The target here is the non-canonical purine NTP pyrophosphatase from Acinetobacter, and the chosen site poses a mixed chemical problem. Its middle is greasy and partly aromatic, with Phe40, Phe76, Leu80, Val83, Phe84, Leu88, Leu96 and Phe97. Around that lie many acids, among them Glu35, Glu44, Asp48, Glu82, Glu86 and Asp95, with Lys92 a lone base. A binder has to satisfy both the grease and the charge.

Target sequence: MKIIVTTGNPHKLRELDYYMRGTGVTFESRKTKIEELQTFDENELLKDKLEKAFARFKEPVLVEHASLYLEIMNGFPGGLTEVFWETLQADKFCDLFKNTKILAKTSIGFCDGKKIYSFEGVSEGTVSVEPRGDRDFQWDCVFIPTGYDKTYAELGDEKLEISMRKNAFDEFRSFIIGSL

The binder is a 67-residue minibinder that meets this site with three helices.

Starting design: MDEEEEEERKKRFFRAWRRFFSSEPFQEIYAKFQGNEKIMEVFREIFKRLLKIYGFDPDDVEFFFFR

Modelled complex:
Amino acid sequence: MKIIVTTGNPHKLRELDYYMRGTGVTFESRKTKIEELQTFDENELLKDKLEKAFARFKEPVLVEHASLYLEIMNGFPGGLTEVFWETLQADKFCDLFKNTKILAKTSIGFCDGKKIYSFEGVSEGTVSVEPRGDRDFQWDCVFIPTGYDKTYAELGDEKLEISMRKNAFDEFRSFIIGSL
Amino acid sequence: MDEEEEEERKKRFFRAWRRFFSSEPFQEIYAKFQGNEKIMEVFREIFKRLLKIYGFDPDDVEFFFFR
Repeated sequence: MKIIVTTGNPHKLRELDYYMRGTGVTFESRKTKIEELQTFDENELLKDKLEKAFARFKEPVLVEHASLYLEIMNGFPGGLTEVFWETLQADKFCDLFKNTKILAKTSIGFCDGKKIYSFEGVSEGTVSVEPRGDRDFQWDCVFIPTGYDKTYAELGDEKLEISMRKNAFDEFRSFIIGSL
Repeated sequence: MDEEEEEERKKRFFRAWRRFFSSEPFQEIYAKFQGNEKIMEVFREIFKRLLKIYGFDPDDVEFFFFR
């Protein structure tokens, strides 16, 4: 089964192929900008993004959204995570929220051409006292997953086996295998 | 065409954002952090950035949700 994705990042594509290996799924990148609905409600954001992607390509398509939920802010930013992160950046984020509980979520929207499906994976963690590791990938340098003493950025490739993204794709993988 | 698309985008922003600021989730967060100037400044900065995303000049729009 060929599934369209909107990322053009070769590393992201290799990760997708890795997560779905042995399932008969292949991903085709069609890099495009899809304007994200700005809302707390990640389910609404994901559905809107998926509908826009399917309307453009009219083929099986998968979209992703990654979000953060801060306990001290009653789950904010949720669906507004990108704007929240762009506003704060790594140093300010740690200064405000160090040592507080945080949840990271990956949400996957899939349209097979007839129906829409969603999947999710979560990772619980704490905010680092200061950014650690490579700062090139969003909030990875501030997120310490539960059970570890390193940020996602410090964990490197080990993150791929434990992250919220892996957990979300495990659900998608189970769905695909169960549908074959 | 660009003007019509931009105007519709602005209308979508005002409808969604007005709904957001009147919502119970936001009112709970606002009440919790009303006396925390560091967090309130973050909310103001986020709002300014969202205005720019939807094509508004932040200097032309008043912030009413902090009163």

Every structure and every outcome below comes from computation; nothing was measured at the bench. Each design adds substitutions to the reference, the best design so far, and replaces it only if it is predicted to do better.

What happens when two phenylalanines change at once, phenylalanine 20 to leucine on helix 1 and phenylalanine 43 to tyrosine on helix 3? In the reference, Phe20 lies against the target's Phe40, and Phe43 against its Met73 and Phe76.

Result: the pair is predicted to be strongly damaging, and the reference stays. The model settles on no reliable pose, so new contacts can't be read. Leucine lacks the aromatic ring that faced Phe40, which may contribute, but the two effects can't be separated.

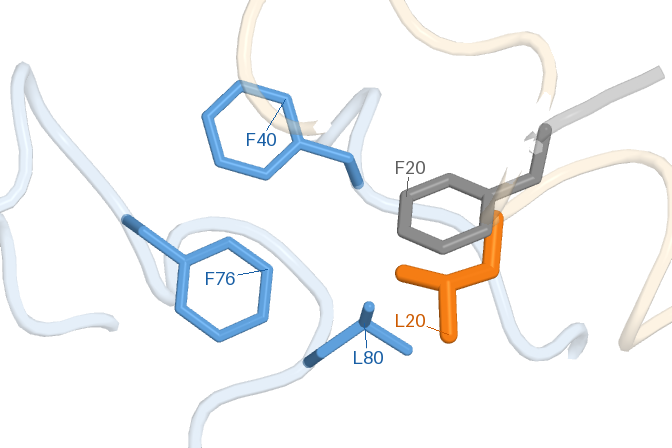
Phenylalanine 20 to leucine, with the old side chain in gray, the new one in orange and the target's Phe40, Phe76 and Leu80 in blue. In every panel, a dashed line is a polar contact in that particular model; a bond that most other predictions lack is treated as absent in the text.

Does helix 3 accept two small changes, valine 42 to isoleucine and tyrosine 54 to phenylalanine? Val42 touches the target's Leu88, while Tyr54 rests on its Gln38.

Result: predicted affinity decreases by a large margin. The binder's placement becomes uncertain. Isoleucine is bulkier than valine and may fit poorly near Leu88, though the contacts alone don't explain so large a drop.

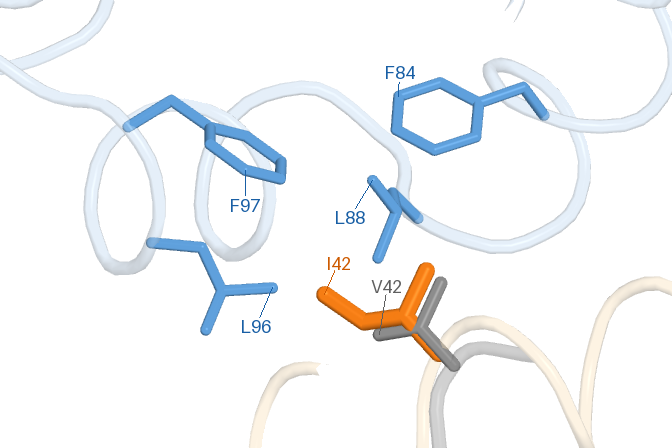
Valine 42 to isoleucine, laid onto the earlier pose near the target's Phe84, Leu88, Leu96 and Phe97.

What if four residues change: phenylalanine 20 to leucine, phenylalanine 26 to leucine, lysine 32 to phenylalanine and glutamate 45 to asparagine? Phe20 covers the target's Phe40, and the Lys32 side chain hydrogen-bonds to the backbone of Ile72. Phe26 has no lasting target contact, and Glu45 only grazes Thr87.

Result: the modelled interaction gets much weaker, with no trustworthy pose to inspect. Phenylalanine can't make the lysine's hydrogen bond, and leucine again removes a ring beside Phe40. Either could matter; the design doesn't say which.

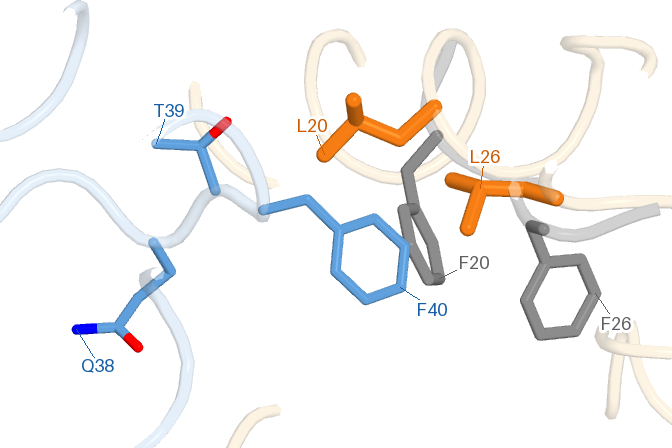
Phenylalanine 20 and phenylalanine 26 to leucine, laid onto the earlier pose near the target's Gln38, Thr39 and Phe40.

Can the middle of helix 3 take isoleucine 46 to tyrosine together with arginine 49 to valine? Ile46 packs among the target's Phe76, Val83, Phe84 and Thr87. Arg49 lies along Val83, Glu86 and Thr87, and its side chain hydrogen-bonds to Thr87 and to the backbone of Glu86.

Result: this design is predicted to destabilize the complex severely, and its binding pose is unresolved. Valine has neither the charge nor the hydrogen-bonding ability of arginine, a plausible loss beside Glu86. Tyrosine's hydroxyl in a greasy pocket may also cost something.

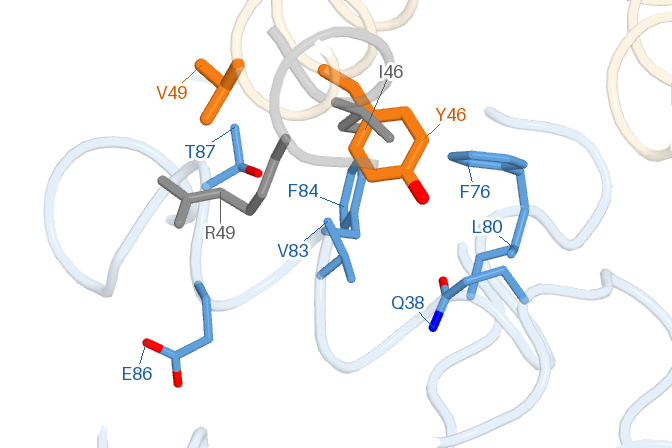
Isoleucine 46 to tyrosine and arginine 49 to valine, near the target's Gln38, Phe76, Leu80, Val83, Phe84, Glu86 and Thr87.

Would a ring with a hydroxyl serve at position 20? This design combines phenylalanine 20 to tyrosine with lysine 32 to leucine. The old residues touch the target's Phe40 and the backbone of Ile72, respectively.

Result: the pair is predicted to impair binding, plainly but less drastically than the designs before it. Its contacts can't be read with confidence. Tyrosine keeps the ring but brings a polar group towards Phe40, which may be unwelcome; the share owed to leucine 32 is unknown.

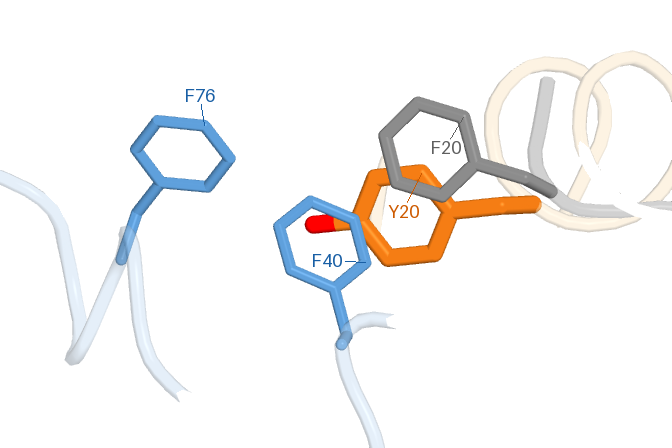
Phenylalanine 20 to tyrosine, laid onto the earlier pose near the target's Phe40 and Phe76.

How does the site respond to phenylalanine 13 to methionine on helix 1 and isoleucine 46 to phenylalanine on helix 3? Phe13 makes no steady target contact; Ile46 sits among Phe76, Val83, Phe84 and Thr87.

Result: predicted affinity increases greatly, and this design becomes the reference. Met13 now reaches the target's Leu37 and Thr39. Phe46 packs on Phe76, Leu80, Val83 and Phe84, giving up Thr87. A large, apolar ring probably suits this greasy pocket, though the credit is shared with methionine 13.

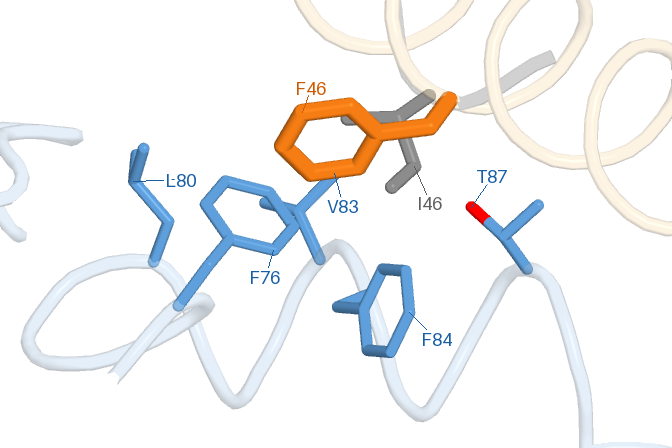
Isoleucine 46 to phenylalanine, near the target's Phe76, Leu80, Val83, Phe84 and Thr87.

What do glutamate 6 to proline, valine 42 to phenylalanine, phenylalanine 43 to threonine and leucine 50 to histidine do together? Glu6, on helix 1, has no steady target contact. On helix 3, Val42 meets Leu88, Phe43 meets Met73 and Phe76, and Leu50 meets Gln38 and Val83.

Result: the combination is predicted to be highly damaging, and the reference holds. The model can't place the binder securely. Proline tends to disrupt helices, and threonine and histidine are more polar than the residues they replace; any of these may contribute.

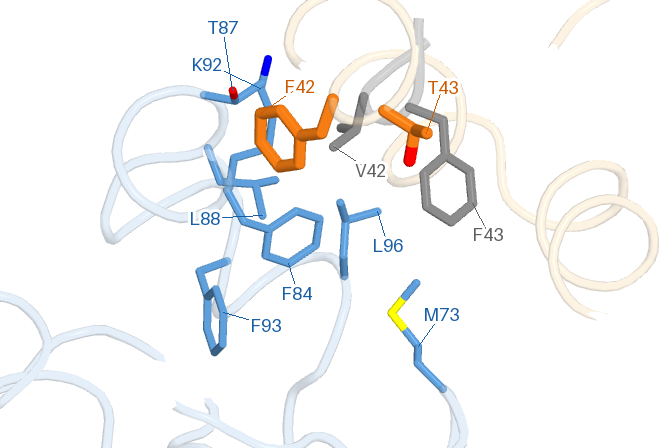
Valine 42 to phenylalanine and phenylalanine 43 to threonine, laid onto the earlier pose near the target's Met73, Phe84, Thr87, Leu88, Lys92, Phe93 and Leu96.

Next come proline 25 to glutamine, lysine 38 to arginine, isoleucine 39 to leucine and phenylalanine 43 to tyrosine. Do they help? Pro25, on helix 2, is only loosely near the target's Asn74. On helix 3, Lys38 forms a salt bridge with Asp95 and packs on Leu96, Ile39 also meets Leu96, and Phe43 touches Met73 and Phe76.

Result: the group is predicted to improve binding, and it becomes the reference. Gln25 reaches Phe40, Arg38 keeps both of Lys38's contacts, and Leu39 spans Met73, Leu96 and Phe97. Tyr43 loses steady contact. Elsewhere, Arg12 and Arg19 gain salt bridges to Asp48 and Glu44. The added charge pairing and apolar contact may outweigh what Tyr43 gives up.

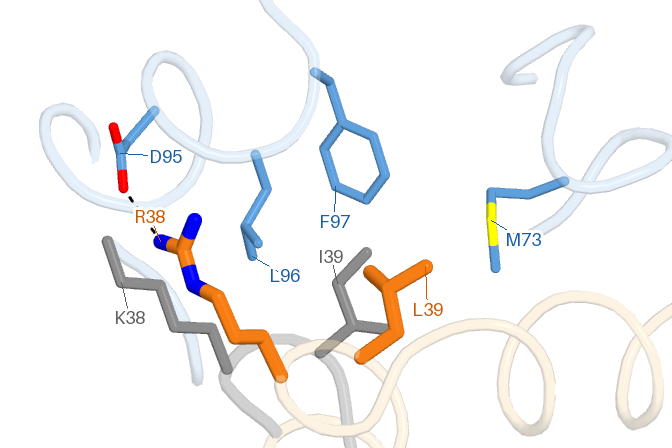
Lysine 38 to arginine and isoleucine 39 to leucine, near the target's Met73, Asp95, Leu96 and Phe97.

Is tyrosine at 20 any better received in this new setting, alongside arginine 49 to valine? Phe20 now packs on the target's Phe40 and Leu80, and Arg49 on Val83 and Glu86.

Result: the modelled interaction weakens severely, without a dependable pose. As before, a hydroxyl near apolar residues and a lost positive charge near Glu86 are both reasonable suspects, still tied together.

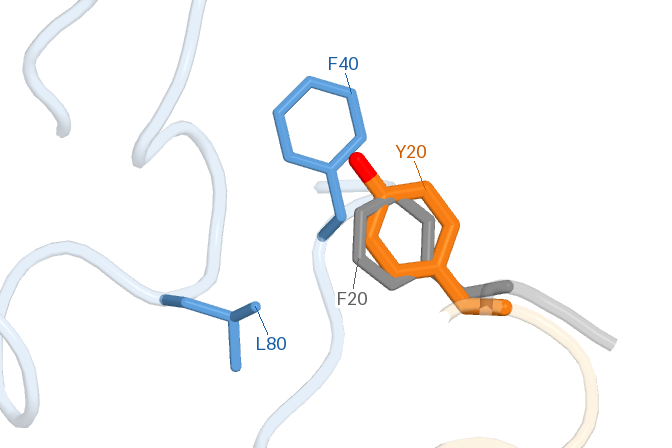
Phenylalanine 20 to tyrosine, laid onto the earlier pose near the target's Phe40 and Leu80.

What follows from methionine 13 to alanine, glutamine 25 to leucine, lysine 32 to isoleucine and phenylalanine 33 to glutamate? Met13 covers Leu37 and Gln38, Gln25 covers Phe40, Lys32 lies along Ile72, Met73 and Asn74, and Phe33 packs on Met73, Phe76 and Phe84.

Result: predicted affinity falls steeply. Leu25 holds Phe40 and adds Asn74, but Ala13, Ile32 and Glu33 keep only faint contacts. A charged glutamate is a poor match for the greasy surface that Phe33 covered, which probably hurts, though alanine 13 also gives up reach.

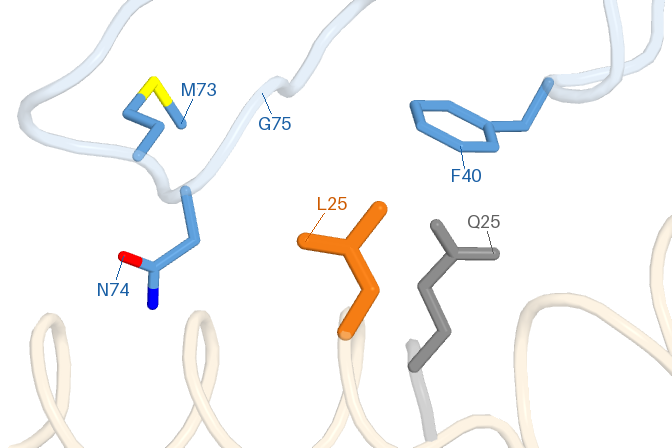
Glutamine 25 to leucine, near the target's Phe40, Met73, Asn74 and Gly75.

Does it matter if alanine 16 becomes serine and lysine 32 becomes isoleucine? Ala16, on helix 1, just brushes the target's Thr39 and Glu44; Lys32 packs on Ile72, Met73 and Asn74.

Result: the pair is predicted to be tolerated, with binding about level, so the reference is kept. Ser16 hydrogen-bonds to Thr39 and Glu44, while Ile32 retains only Met73. Arg9 and Tyr54 lose their packing on Glu35. Gains and losses may roughly cancel.

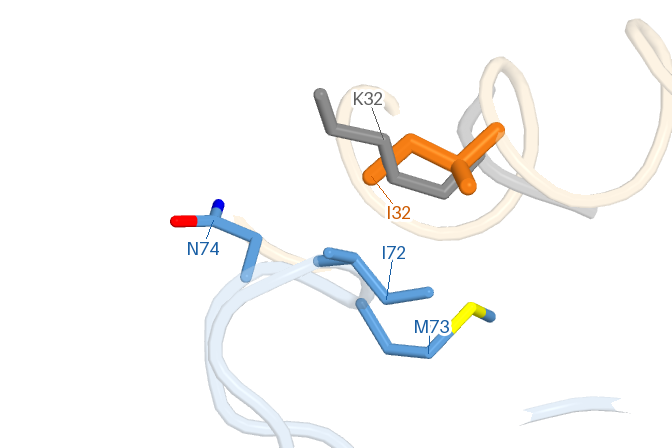
Lysine 32 to isoleucine, near the target's Ile72, Met73 and Asn74.

How about glutamine 25 to arginine, lysine 32 to isoleucine, phenylalanine 33 to leucine and arginine 38 to glutamate? Gln25 touches Phe40, Lys32 and Phe33 cover the stretch around Met73, and Arg38 pairs with Asp95.

Result: the set is predicted to be damaging, to a moderate degree. Arg25 keeps Phe40 and adds a side-chain hydrogen bond to the backbone of Asn74. Leu33, however, hardly meets Met73, and Glu38 puts a negative charge near the negative Asp95. That repulsion is a likely cost, along with the lost ring.

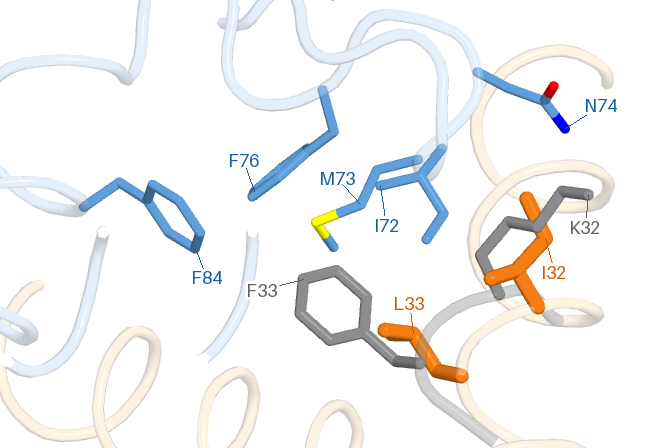
Lysine 32 to isoleucine and phenylalanine 33 to leucine, near the target's Ile72, Met73, Asn74, Phe76 and Phe84.

Can position 33 carry a hydroxyl, and position 38 go without charge? The substitutions are phenylalanine 33 to tyrosine and arginine 38 to leucine. Phe33 packs on Met73, Phe76 and Phe84; Arg38 bridges to Asp95 and rests on Leu96.

Result: the complex is predicted to be greatly destabilized. Tyr33 retains only light contact with Ile72 and Met73, and Leu38 keeps Leu96 but can't pair with Asp95. Added polarity at 33 and lost charge at 38 both fit the drop.

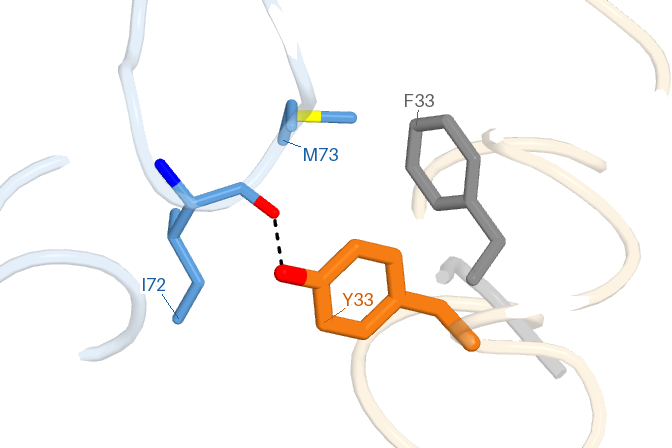
Phenylalanine 33 to tyrosine, with the old binder laid onto the new pose, near the target's Ile72 and Met73.

What if two core rings are replaced, phenylalanine 20 to alanine and phenylalanine 46 to histidine? Phe20 covers Phe40 and Leu80; Phe46 packs on Phe76, Leu80, Val83, Phe84 and Thr87.

Result: predicted binding suffers a large loss, and the pose is too uncertain to interpret. Alanine is far smaller than phenylalanine, and histidine is more polar, so the greasy centre is probably served less well.

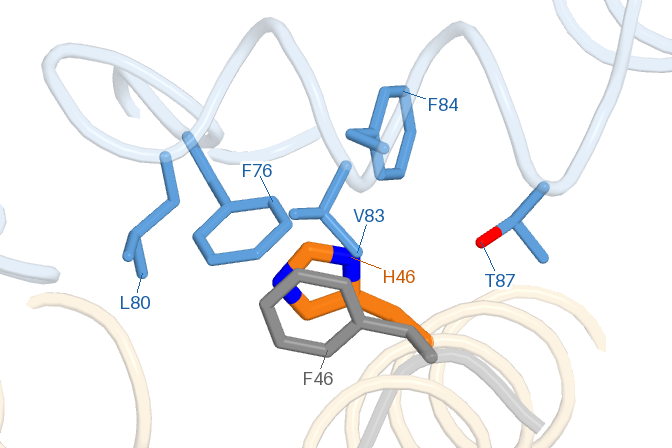
Phenylalanine 46 to histidine, near the target's Phe76, Leu80, Val83, Phe84 and Thr87.

At the end of helix 3, what do isoleucine 53 to lysine and tyrosine 54 to phenylalanine bring? Ile53 packs on Val83. Tyr54 lies on Glu35 and Gln38, and its side chain hydrogen-bonds to the backbone of Glu36.

Result: the pair is predicted to be advantageous, and it becomes the reference. Lys53 forms salt bridges with Glu82 and Glu86; Phe54 keeps its packing without the hydrogen bond. Opposite charges plausibly explain much of the gain, though phenylalanine 54 was not tested alone.

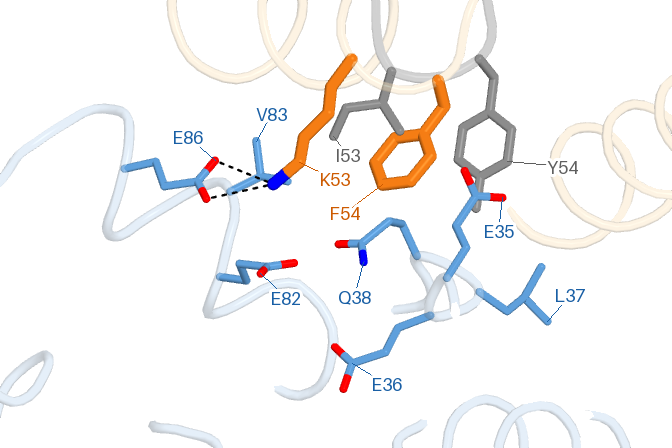
Isoleucine 53 to lysine and tyrosine 54 to phenylalanine, near the target's Glu35, Glu36, Leu37, Gln38, Glu82, Val83 and Glu86.

Now consider glutamate 28 to phenylalanine, phenylalanine 33 to arginine, arginine 38 to isoleucine and phenylalanine 54 to methionine. Glu28's backbone hydrogen-bonds to Asn74, Phe33 packs on Met73, Phe76 and Phe84, Arg38 pairs with Asp95, and Phe54 covers Glu35 and Gln38.

Result: the modelled interaction becomes far weaker. Phe28 packs on Asn74 and Met54 keeps Gln38, but Arg33 and Ile38 have no steady contact. Charge at 33 and its absence at 38 again seem ill matched to their surroundings.

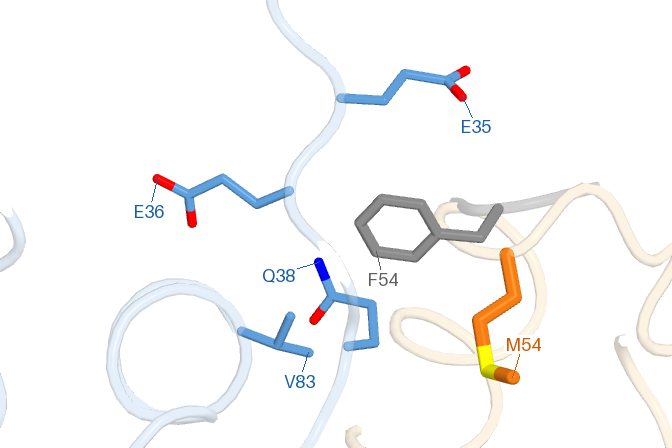
Phenylalanine 54 to methionine, near the target's Glu35, Glu36, Gln38 and Val83.

Does helix 2 notice glutamate 28 to lysine with lysine 32 to isoleucine? Glu28 offers a backbone hydrogen bond to Asn74, and Lys32 packs on Ile72, Met73 and Asn74.

Result: predicted affinity is essentially unchanged, and the reference remains. Lys28 only skims Asn74, Ile32 holds Met73, and Ile29 loses Phe40 and Asn74. These contacts are probably peripheral enough to lose cheaply.

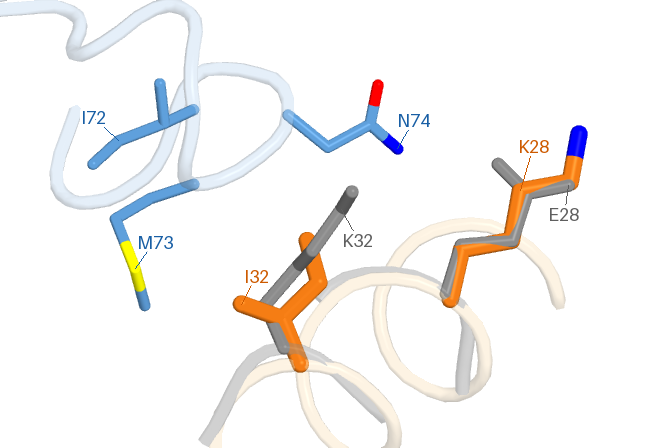
Glutamate 28 to lysine and lysine 32 to isoleucine, near the target's Ile72, Met73 and Asn74.

The overall best is therefore the design with lysine 53 and phenylalanine 54, which also carries methionine 13, glutamine 25, arginine 38, leucine 39, tyrosine 43 and phenylalanine 46. It is predicted to bind far better than the start.

Final design: MDEEEEEERKKRMFRAWRRFFSSEQFQEIYAKFQGNERLMEVYREFFKRLLKKFGFDPDDVEFFFFR

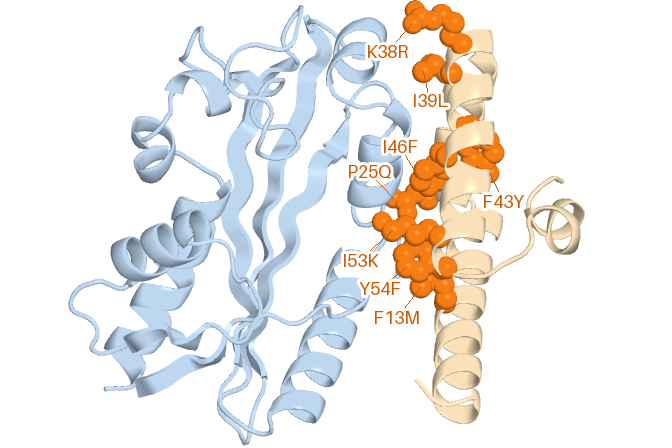
The whole final complex, with the target in pale blue, the binder in pale orange and the side chains that differ from the start as orange spheres.

What does this target want from a binder? The predictions favor large, apolar aromatics at the centre. Phenylalanine 20, 33 and 46 cover Phe40, Phe76, Leu80, Val83 and Phe84, and every design that swaps one of them for a smaller or more polar residue does worse, always with other changes present. Around that centre they favor positive charge facing the target's acids: arginine 38 at Asp95, lysine 53 at Glu82 and Glu86, and probably arginine 49 near Glu86. Leucine 39 suits the patch of Met73, Leu96 and Phe97, and valine 42 seems best left alone, though its replacements were never tested singly.

Position 32 is more forgiving: isoleucine appears in both designs that hold level. Tyrosine 43 appears in a losing pair and in a winning group, so it can't be judged by itself. The things to avoid are charge or added polarity in the greasy centre, and a negative or uncharged residue opposite Asp95.